Designing a nanobody against an ABM domain-containing protein

The target is an ABM domain-containing protein from Agaricales: MGGFEDVPAQTKSGRVITVATLKINPGKEAYFEELITTTKNHALSDKEPGTFTYRTTRVLDKNGKPTGEYIIFEEYAGKAGFQEHAAQPPLQAIMAEKDVIASINLEFADEF

The starting nanobody, numbered sequentially along its chain like the target, is: QVQLVESGGGLVQAEGSLRLSCLVSGDVPFSINIGWYRQAPGKQREFVARILLFDFINYADSVRGRFTISKDNSKKTLYLQMGSLQPEDTAVYYCRLASRNDYWGQGTQVTVSS

This is the structural model for those sequences.
């Protein structure tokens, strides 16, 4: 599995923190929430000891109404922990869906 | 400035092959969501293929098995290898990069003659 060129090899904290921002195709939000909840539960289980944080959030507008965008806050045991998470079946199932995710952005951060 | 520049289109006989290229320039995440769409005359633009983060690949049913999408990260170039071309594949093919922002190339014409 490739596509990890942008992941920091080292951080001062020793952890890789990611902020994933997703736009979901209209009408697919409930299905996405089922898929990402399965991913979250797996990520926080004993099956993924390299995942420390996995928080799924809905983006809200100024009136507190969901916009159809999502932010996922994640924290891993270095690049290796992130790579192990990316290989897990629940995440792979989301990424295999051709008609759910409209766009993705991924940012990396280090705690201070 | 972000630019997506397609090339490689042209006229080809049915059952022939073409390879499209899309060169991406600018400060954008190349590896997250990049793909190909096409629009035939009088039709809506339709999805062809994309590469998502972690190198997941999706194909439209109409091209599965005939087209192969690939990329070269060092050259920031996306490719579409089109095989077993049929007249119904005739369209303008567009490169699309969709992450925080949505970017489209100018398109390249593919014409498949019978």
């Amino acid at each position: 599995m490739g596509g990890f060129e942008d992941v920091p090899a080292q951080t001062k904290s020793g952890r890789v923190i990611t902020v994933a921002t997703l736009k979901i195709n209209p009408g697919k939000e409930a299905y996405f929430e089922e898929l990402i909840t399965t991913t979250k539960n797996h990520a926080l289980s004993d099956k993924e000891p390299g995942t420390f944080t996995y928080r799924t959030t809905r983006v809200l507008d100024k009136n507190g109404k969901p916009t159809g965008e999502y932010i996922i806050f994640e924290e891993y045991a270095g690049k290796a922990g992130f790579q192990e998470h990316a290989a897990q079946p629940p995440l792979q199932a989301i990424m295999a869906e051709k008609d759910v995710i409209a766009s993705i952005n991924l940012e990396f951060a280090d705690e201070f | 400035q972000v630019q997506l520049v397609e090339s490689g289109g042209g006229l080809v006989q049915a059952e022939g092959s073409l390879r499209l290229s899309c060169l991406v320039s600018g400060d954008v995440p190349f590896s997250i969501n990049i793909g190909w769409y096409r629009q035939a005359p009088g039709k809506q633009r339709e999805f062809v293929a994309r590469i998502l983060l972690f190198d997941f690949i999706n194909y439209a049913d109409s091209v599965r098995g005939r087209f192969t999408i690939s990329k070269d990260n060092s050259k920031k170039t996306l490719y579409l290898q089109m095989g077993s071309l049929q007249p119904e594949d005739t369209a303008v093919y567009y490169c699309r990069l969709a992450s925080r922002n949505d970017y489209w190339g100018q398109g390249t014409q593919v014409t498949v003659s019978s």

All structures and outcomes here come from computed predictions, not from measurements.

The first trial mutates the binder's Ile32 to Leu in CDR1 and Leu52 to Ile in CDR2, and computed binding goes up sharply. Residue 32 gives up the target's Ile104 but stays against Asn105 and Leu106, while residue 52 moves from the target's Met95 to Ile101 and Ile104. The binder's Ala98 also gains a backbone-to-backbone hydrogen bond with target Ile104. Both mutations only move a branch point in a hydrophobic side chain, so a better fit along this target strand is the likely cause. Both are carried forward.

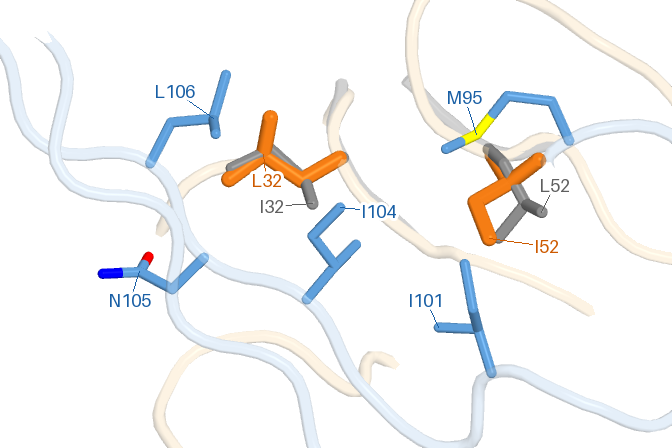
Ile32 to Leu and Leu52 to Ile near target Met95, Ile101 and Ile104 to Leu106, with old side chains gray, new ones orange and target residues blue. These views use one predicted model apiece and draw its polar contacts as dashes; a bond that most other predictions lack is treated as absent in the text.

Next, Phe56 to Leu in CDR2 is paired with Ser99 to Pro in CDR3. Predicted affinity decreases greatly, and the binder cannot be placed reliably. Phe56 had rested on the target's helical Gln92 and Met95, and Ser99 had made a backbone hydrogen bond to target Ser103. Leucine may cover too little of the helix, or proline may distort the loop.

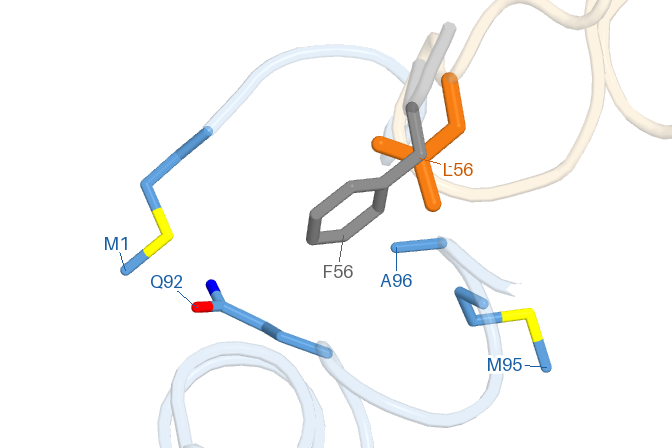
Phe56 to Leu, with target Met1, Gln92, Met95 and Ala96.

Pro29 to Ser in CDR1, together with Ser99 to Asn, is predicted to improve binding. Where proline only grazed the target's Asn105, serine offers a hydroxyl and hydrogen bonds to Asp6. Asn99 loses the backbone bond to target Ser103 and merely brushes that strand. The binder's Phe54 also leaves target Met1 and gains Asp6 and Leu106. The new contacts with Asp6 plausibly account for the gain, and both mutations join the best design so far.

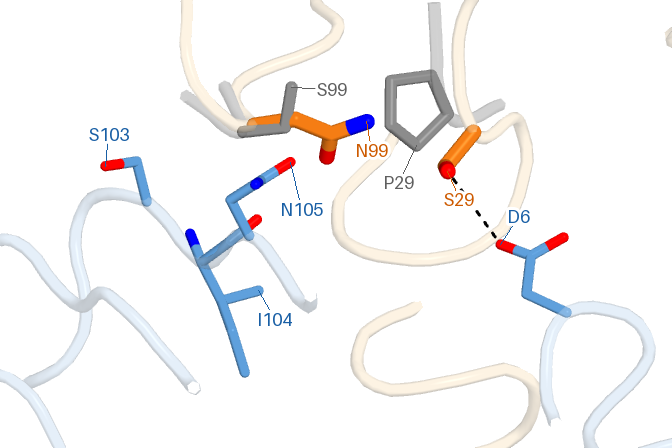
Pro29 to Ser and Ser99 to Asn, with target Asp6, Ser103, Ile104 and Asn105.

With Leu32 to Ala and, in CDR2, Arg50 to Asn, the modelled interface deteriorates severely and no dependable pose emerges. Leu32 had packed against the target's Asn105 and Leu106, while Arg50 had hydrogen bonded to the target backbone at Glu97 and Ile101. Both replacements may be too short to reach these partners.

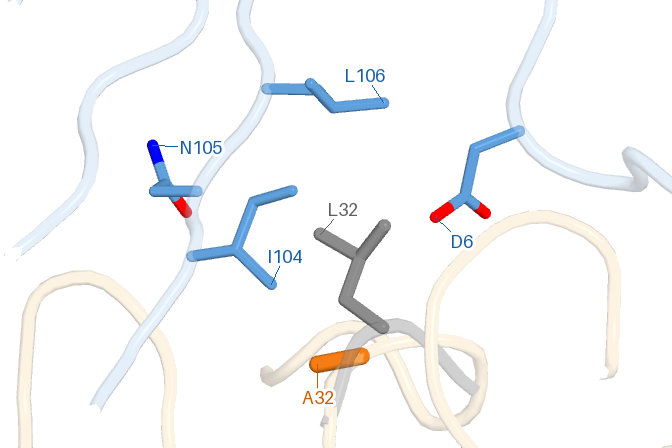
Leu32 to Ala, laid onto the earlier design's pose, with target Asp6 and Ile104 to Leu106.

Leu32 to Phe with Asn99 to Arg is predicted to be strongly deleterious. Arg99 gains hydrogen bonds to the target's Ser103 and Asn105, but Phe32 exchanges Asn105 for Asp6. The binder's Phe54 meanwhile loses target Asp6 and Leu106 and meets Ala86 and Leu91. The new ring may be displacing Phe54, a reminder that added hydrogen bonds need not make a better design.

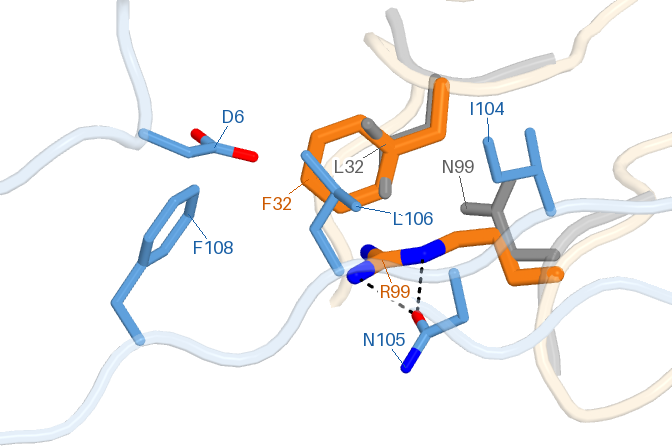
Leu32 to Phe and Asn99 to Arg, with target Asp6, Asn105, Leu106 and Phe108.

Returning Leu32 to Ile while mutating Arg100 to Leu in CDR3 sends computed binding far down. Ile32 regains the target's Ile104, and Leu100 lies against Thr21 and Asn105, but an uncharged side chain cannot keep the salt bridge with target Glu107. That loss may matter, as may the binder's Phe54 again leaving target Asp6 and Leu106.

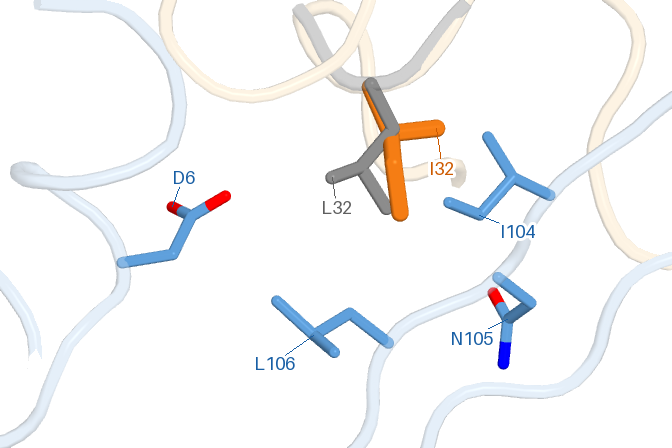
Leu32 to Ile, with target Asp6, Ile104, Asn105 and Leu106.

The same Leu32 to Ile, now with Asn58 to Ile in CDR2, is predicted to impair binding greatly and leaves the pose uncertain. Asn58 had hydrogen bonded to the backbone of target Met95 and leaned on Lys98. An isoleucine side chain cannot make that bond, which may add to any cost at position 32.

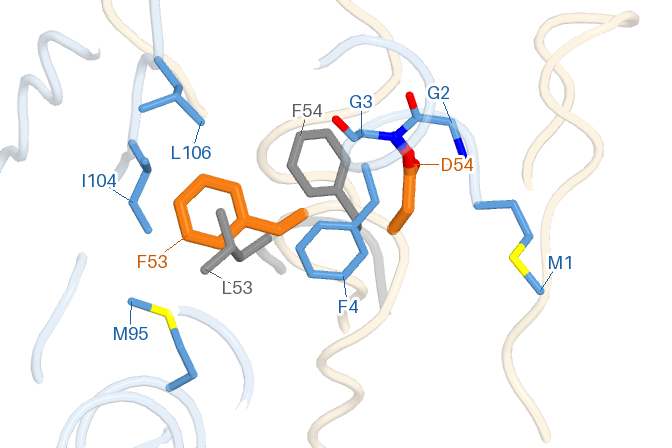
Leu53 to Phe and Phe54 to Asp, with target Met1 to Phe4, Met95, Ile104 and Leu106.

Taken in order, that trial follows one combining Leu53 to Phe and Phe54 to Asp in CDR2, where predicted affinity decreases steeply and no trustworthy complex is found. Leu53 had touched the target's Met95, and Phe54 had sat among Phe4, Asp6, Phe82 and Leu106. Aspartate would bring a negative charge to a largely hydrophobic patch beside another acid, probably a poor match. Neither pair of mutations is kept.

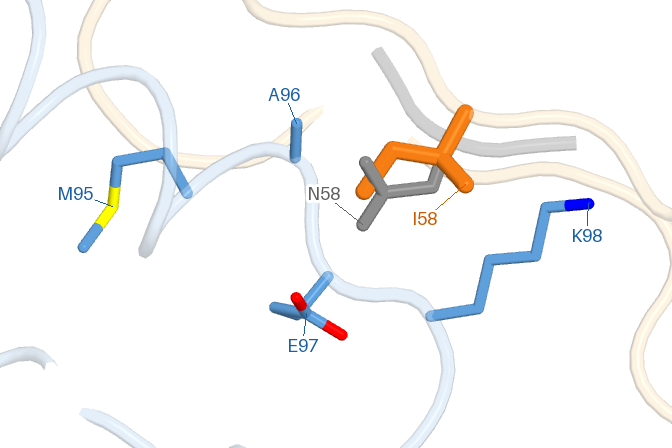
Asn58 to Ile, with target Met95, Ala96, Glu97 and Lys98.

After Asn33 to Leu in CDR1 and Leu53 to Ile, computed binding goes down. Leu33 touches the target's Ser103 but lacks asparagine's hydrogen bond to the Ala102 backbone. Ile53 keeps target Met95 and adds Ile104, while the binder's Phe54 slips off target Asp6 and Leu106. The extra packing apparently does not repay these losses.

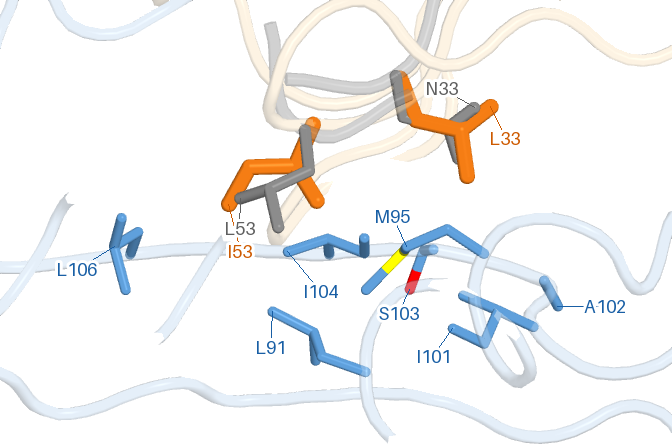
Asn33 to Leu and Leu53 to Ile, with target Met95, Ala102, Ser103 and Ile104.

Asn58 to Glu and Arg100 to Lys are together predicted to be highly deleterious, with no settled binding pose. Glutamate cannot donate a hydrogen bond to the target's Met95 backbone as asparagine can. Lysine keeps the positive charge, but may meet target Asn105 and Glu107 less well than arginine's longer, flat-ended side chain.

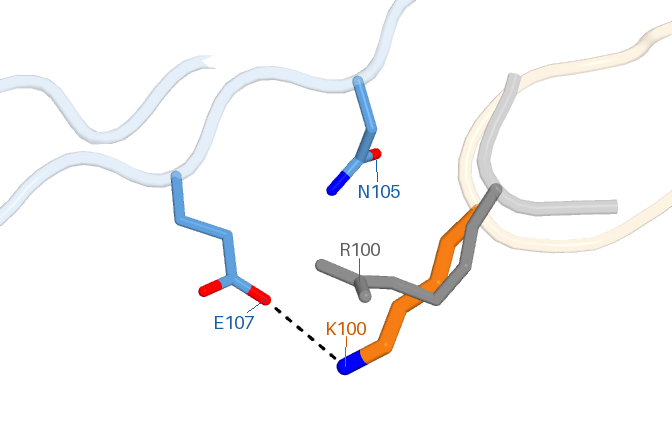
Arg100 to Lys, with target Asn105 and Glu107.

The following trial combines Leu53 to Ile with Asn58 to Arg, and predicted affinity decreases markedly. No reliable pose shows the new contacts. Both original residues had met the target's Met95, and Asn58 also lay against target Lys98, so arginine could bring both crowding and charge repulsion.

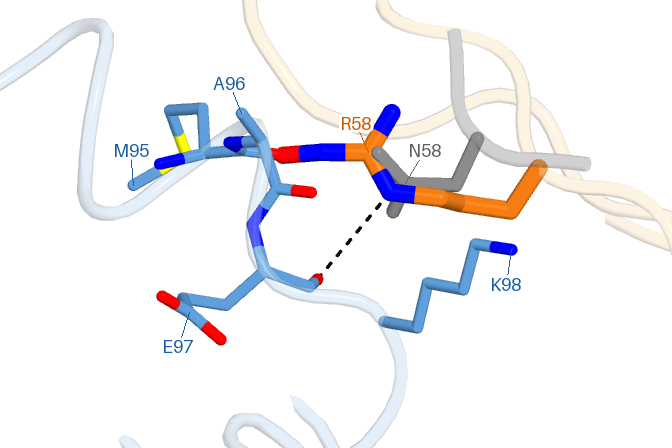
Asn58 to Arg, with target Met95, Ala96, Glu97 and Lys98.

Mutating Leu32 to Trp and returning Ile52 to Leu makes the modelled interface deteriorate substantially. Tryptophan keeps the target's Leu106 and reaches Asp6 and Phe108, but loses Asn105, and the binder's Phe54 is parted from target Asp6 and Leu106. Leu52 holds only target Met95, whereas Ile52 in the best design so far spans Met95, Ile101 and Ile104. Crowding at one position and thinner packing at the other may both contribute.

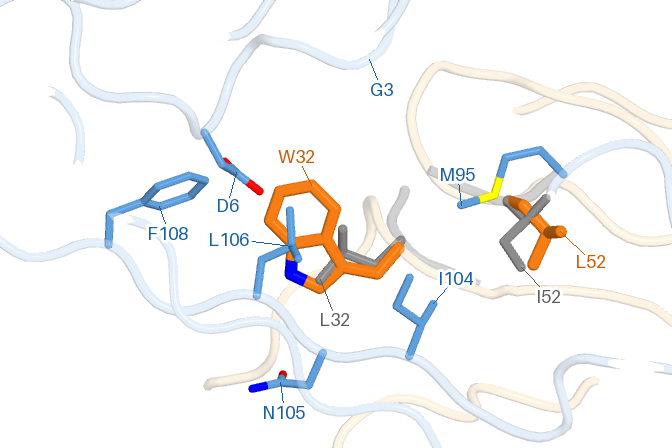
Leu32 to Trp and Ile52 to Leu, with target Asp6, Met95, Ile104, Leu106 and Phe108.

Tyr59 to Asp in CDR2, along with Asn99 to Asp, is predicted to impair binding. Both positions go from glancing contact to backbone hydrogen bonds, with the target's Lys98 and Ser103 respectively. However, the bond between binder Ser29 and target Asp6 disappears. That may be the cost, since the local contacts do not explain the result.

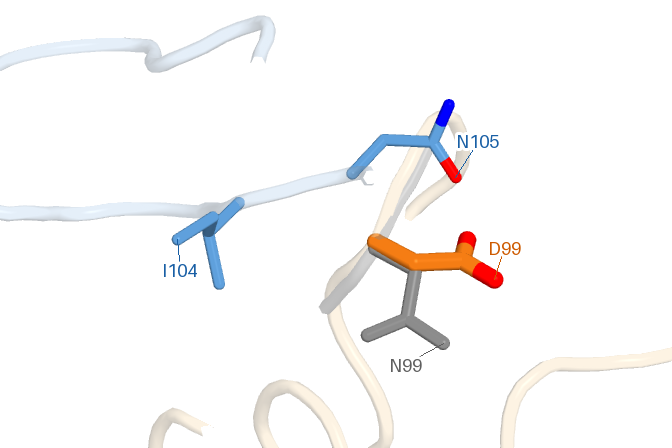
Asn99 to Asp, with target Ile104 and Asn105.

With Arg50 to Val and Asn99 to Gln, computed binding goes down sharply and the binder's placement becomes unclear. Asn99 had only skimmed the target, whereas Arg50 had bonded to its backbone at Glu97 and Ile101. Valine cannot replace those bonds, making it the likelier cause, although the trial does not separate the two mutations.

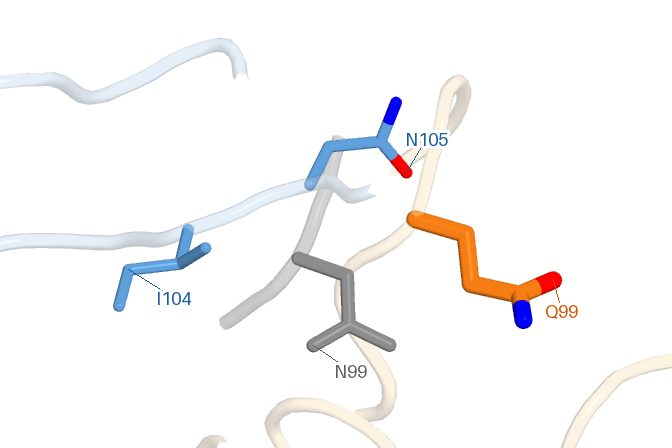
Asn99 to Gln, with target Ile104 and Asn105.

Pairing Leu32 to Trp with Arg100 to Asn brings a large decrease in predicted affinity. Tryptophan spreads over the target's Asp6, Ile104, Asn105, Leu106 and Phe108, but the binder's Phe54 again loses Asp6 and Leu106. Asn100 stays against target Asn105 without the salt bridge to Glu107. Broader contact at position 32 does not appear to compensate.

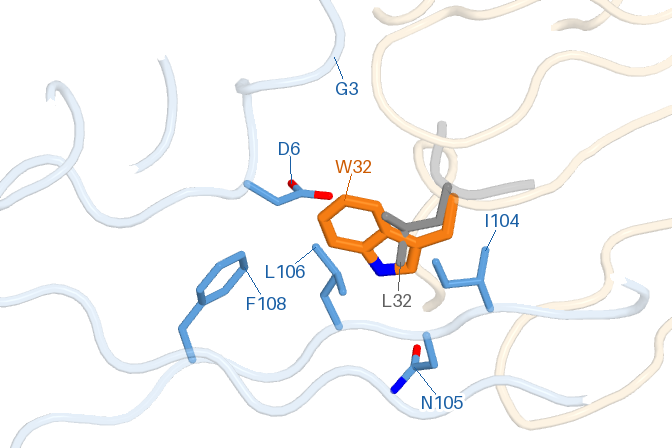
Leu32 to Trp, with target Asp6, Ile104 to Leu106 and Phe108.

Leu53 to Gly with Tyr59 to Asp is predicted to be very deleterious. Glycine hardly reaches the target's Met95, and Asp59, like the tyrosine, only grazes Lys98. The binder's Phe47, Phe54 and Asn73 also lose their respective contacts with target Lys98, Asp6 and Glu5. Removing the leucine side chain may both uncover Met95 and loosen CDR2.

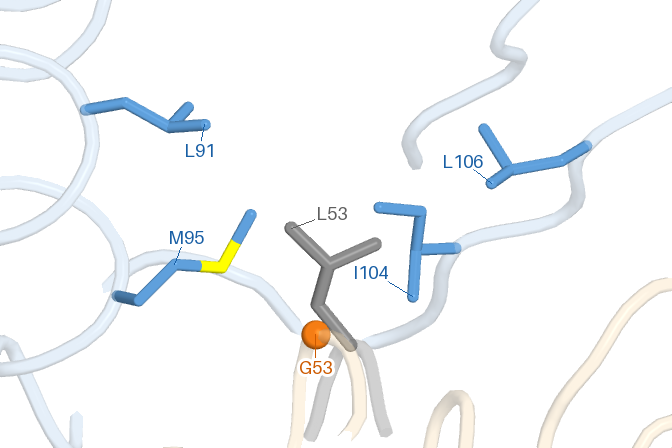
Leu53 to Gly, with target Leu91, Met95, Ile104 and Leu106.

When Phe54 to Tyr accompanies Arg96 to Glu in CDR3, the modelled interface deteriorates greatly and yields no convincing pose. The added hydroxyl may be hard to accommodate among the target's Phe4, Phe82 and Leu106. Arg96 had no consistent target contact, so any effect of reversing its charge is probably indirect.

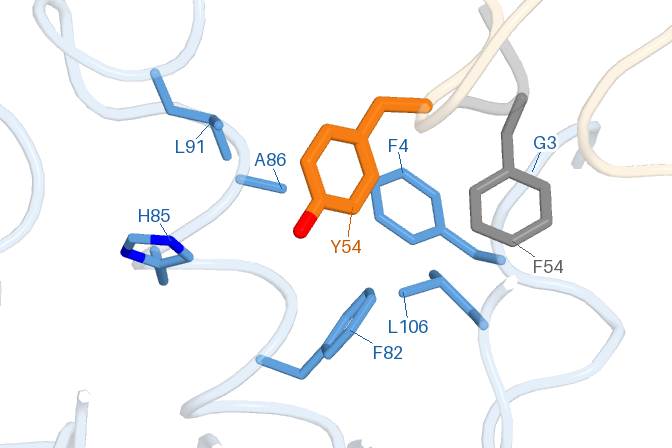
Phe54 to Tyr, with target Phe4, Phe82, His85, Ala86, Leu91 and Leu106.

Leu53 to Val plus Arg100 to Glu is predicted to impair binding severely, and the complex cannot be modelled with confidence. Valine has less reach toward the target's Met95. Glutamate would replace the salt bridge to target Glu107 with a pair of like charges, which probably repel.

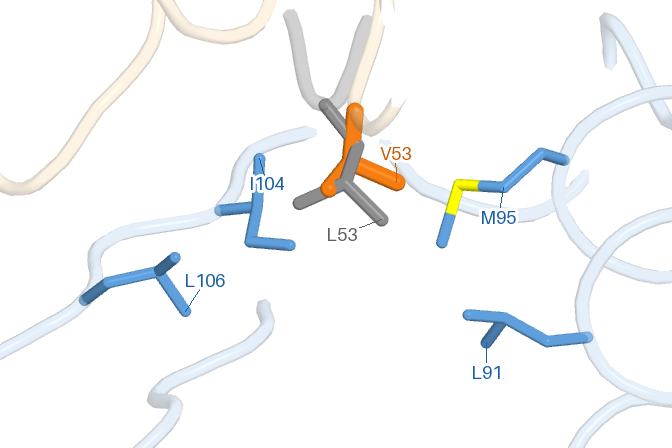
Leu53 to Val, laid onto the earlier design's pose, with target Leu91, Met95, Ile104 and Leu106.

For Leu32 to Ala with Phe54 to Tyr, computed binding goes down steeply, again without a well-defined pose. Both original residues had packed against the target's Leu106, so shrinking one and making the other more polar may disrupt a shared hydrophobic patch.

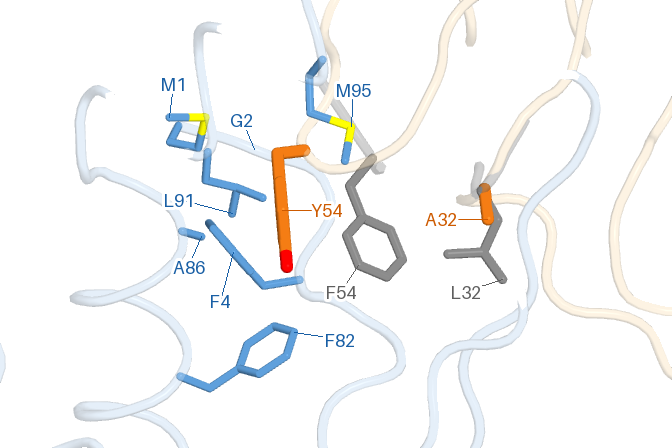
Leu32 to Ala and Phe54 to Tyr, with target Met1, Phe4, Phe82, Ala86 and Leu91.

The best design overall comes from the third trial and carries Pro29 to Ser, Ile32 to Leu, Leu52 to Ile and Ser99 to Asn. Its interface is modelled with confidence, and its predicted binding is far better than that of the start.

Its sequence is: QVQLVESGGGLVQAEGSLRLSCLVSGDVSFSLNIGWYRQAPGKQREFVARIILFDFINYADSVRGRFTISKDNSKKTLYLQMGSLQPEDTAVYYCRLANRNDYWGQGTQVTVSS

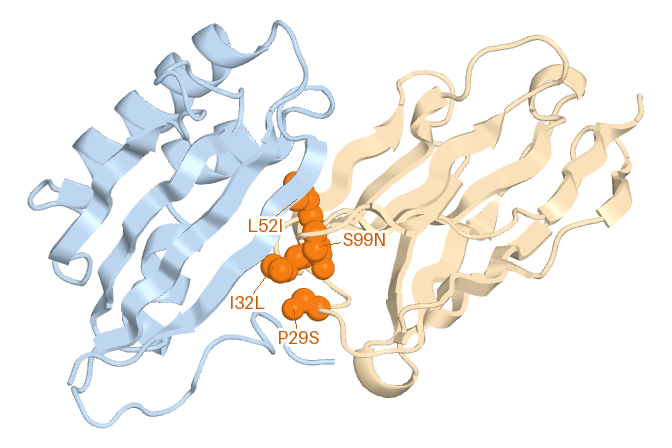
The whole final complex, with the target pale blue, the binder pale orange and side chains that differ from the start as orange spheres.

Because mutations came in pairs, preferences at single positions remain inferences. The predictions favor a closely fitted hydrophobic center: binder Leu32 on target Asn105 and Leu106, binder Ile52 across target Met95, Ile101 and Ile104, and binder Leu53 and Phe56 on target Met95. They favor phenylalanine at binder position 54, among the target's Phe4, Asp6, Phe82 and Leu106.

Around this center, the predictions favor polar side chains with specific partners. The binder's Asn33, Arg50 and Asn58 hydrogen bond to the target backbone, its Ser29 bonds to target Asp6, and its Arg100 pairs with target Glu107. They disfavor designs with alanine or an aromatic residue at binder position 32, a smaller residue at 53, a more polar one at 54, or replacements for Arg50, Asn58 or Arg100, even where new contacts appear in exchange.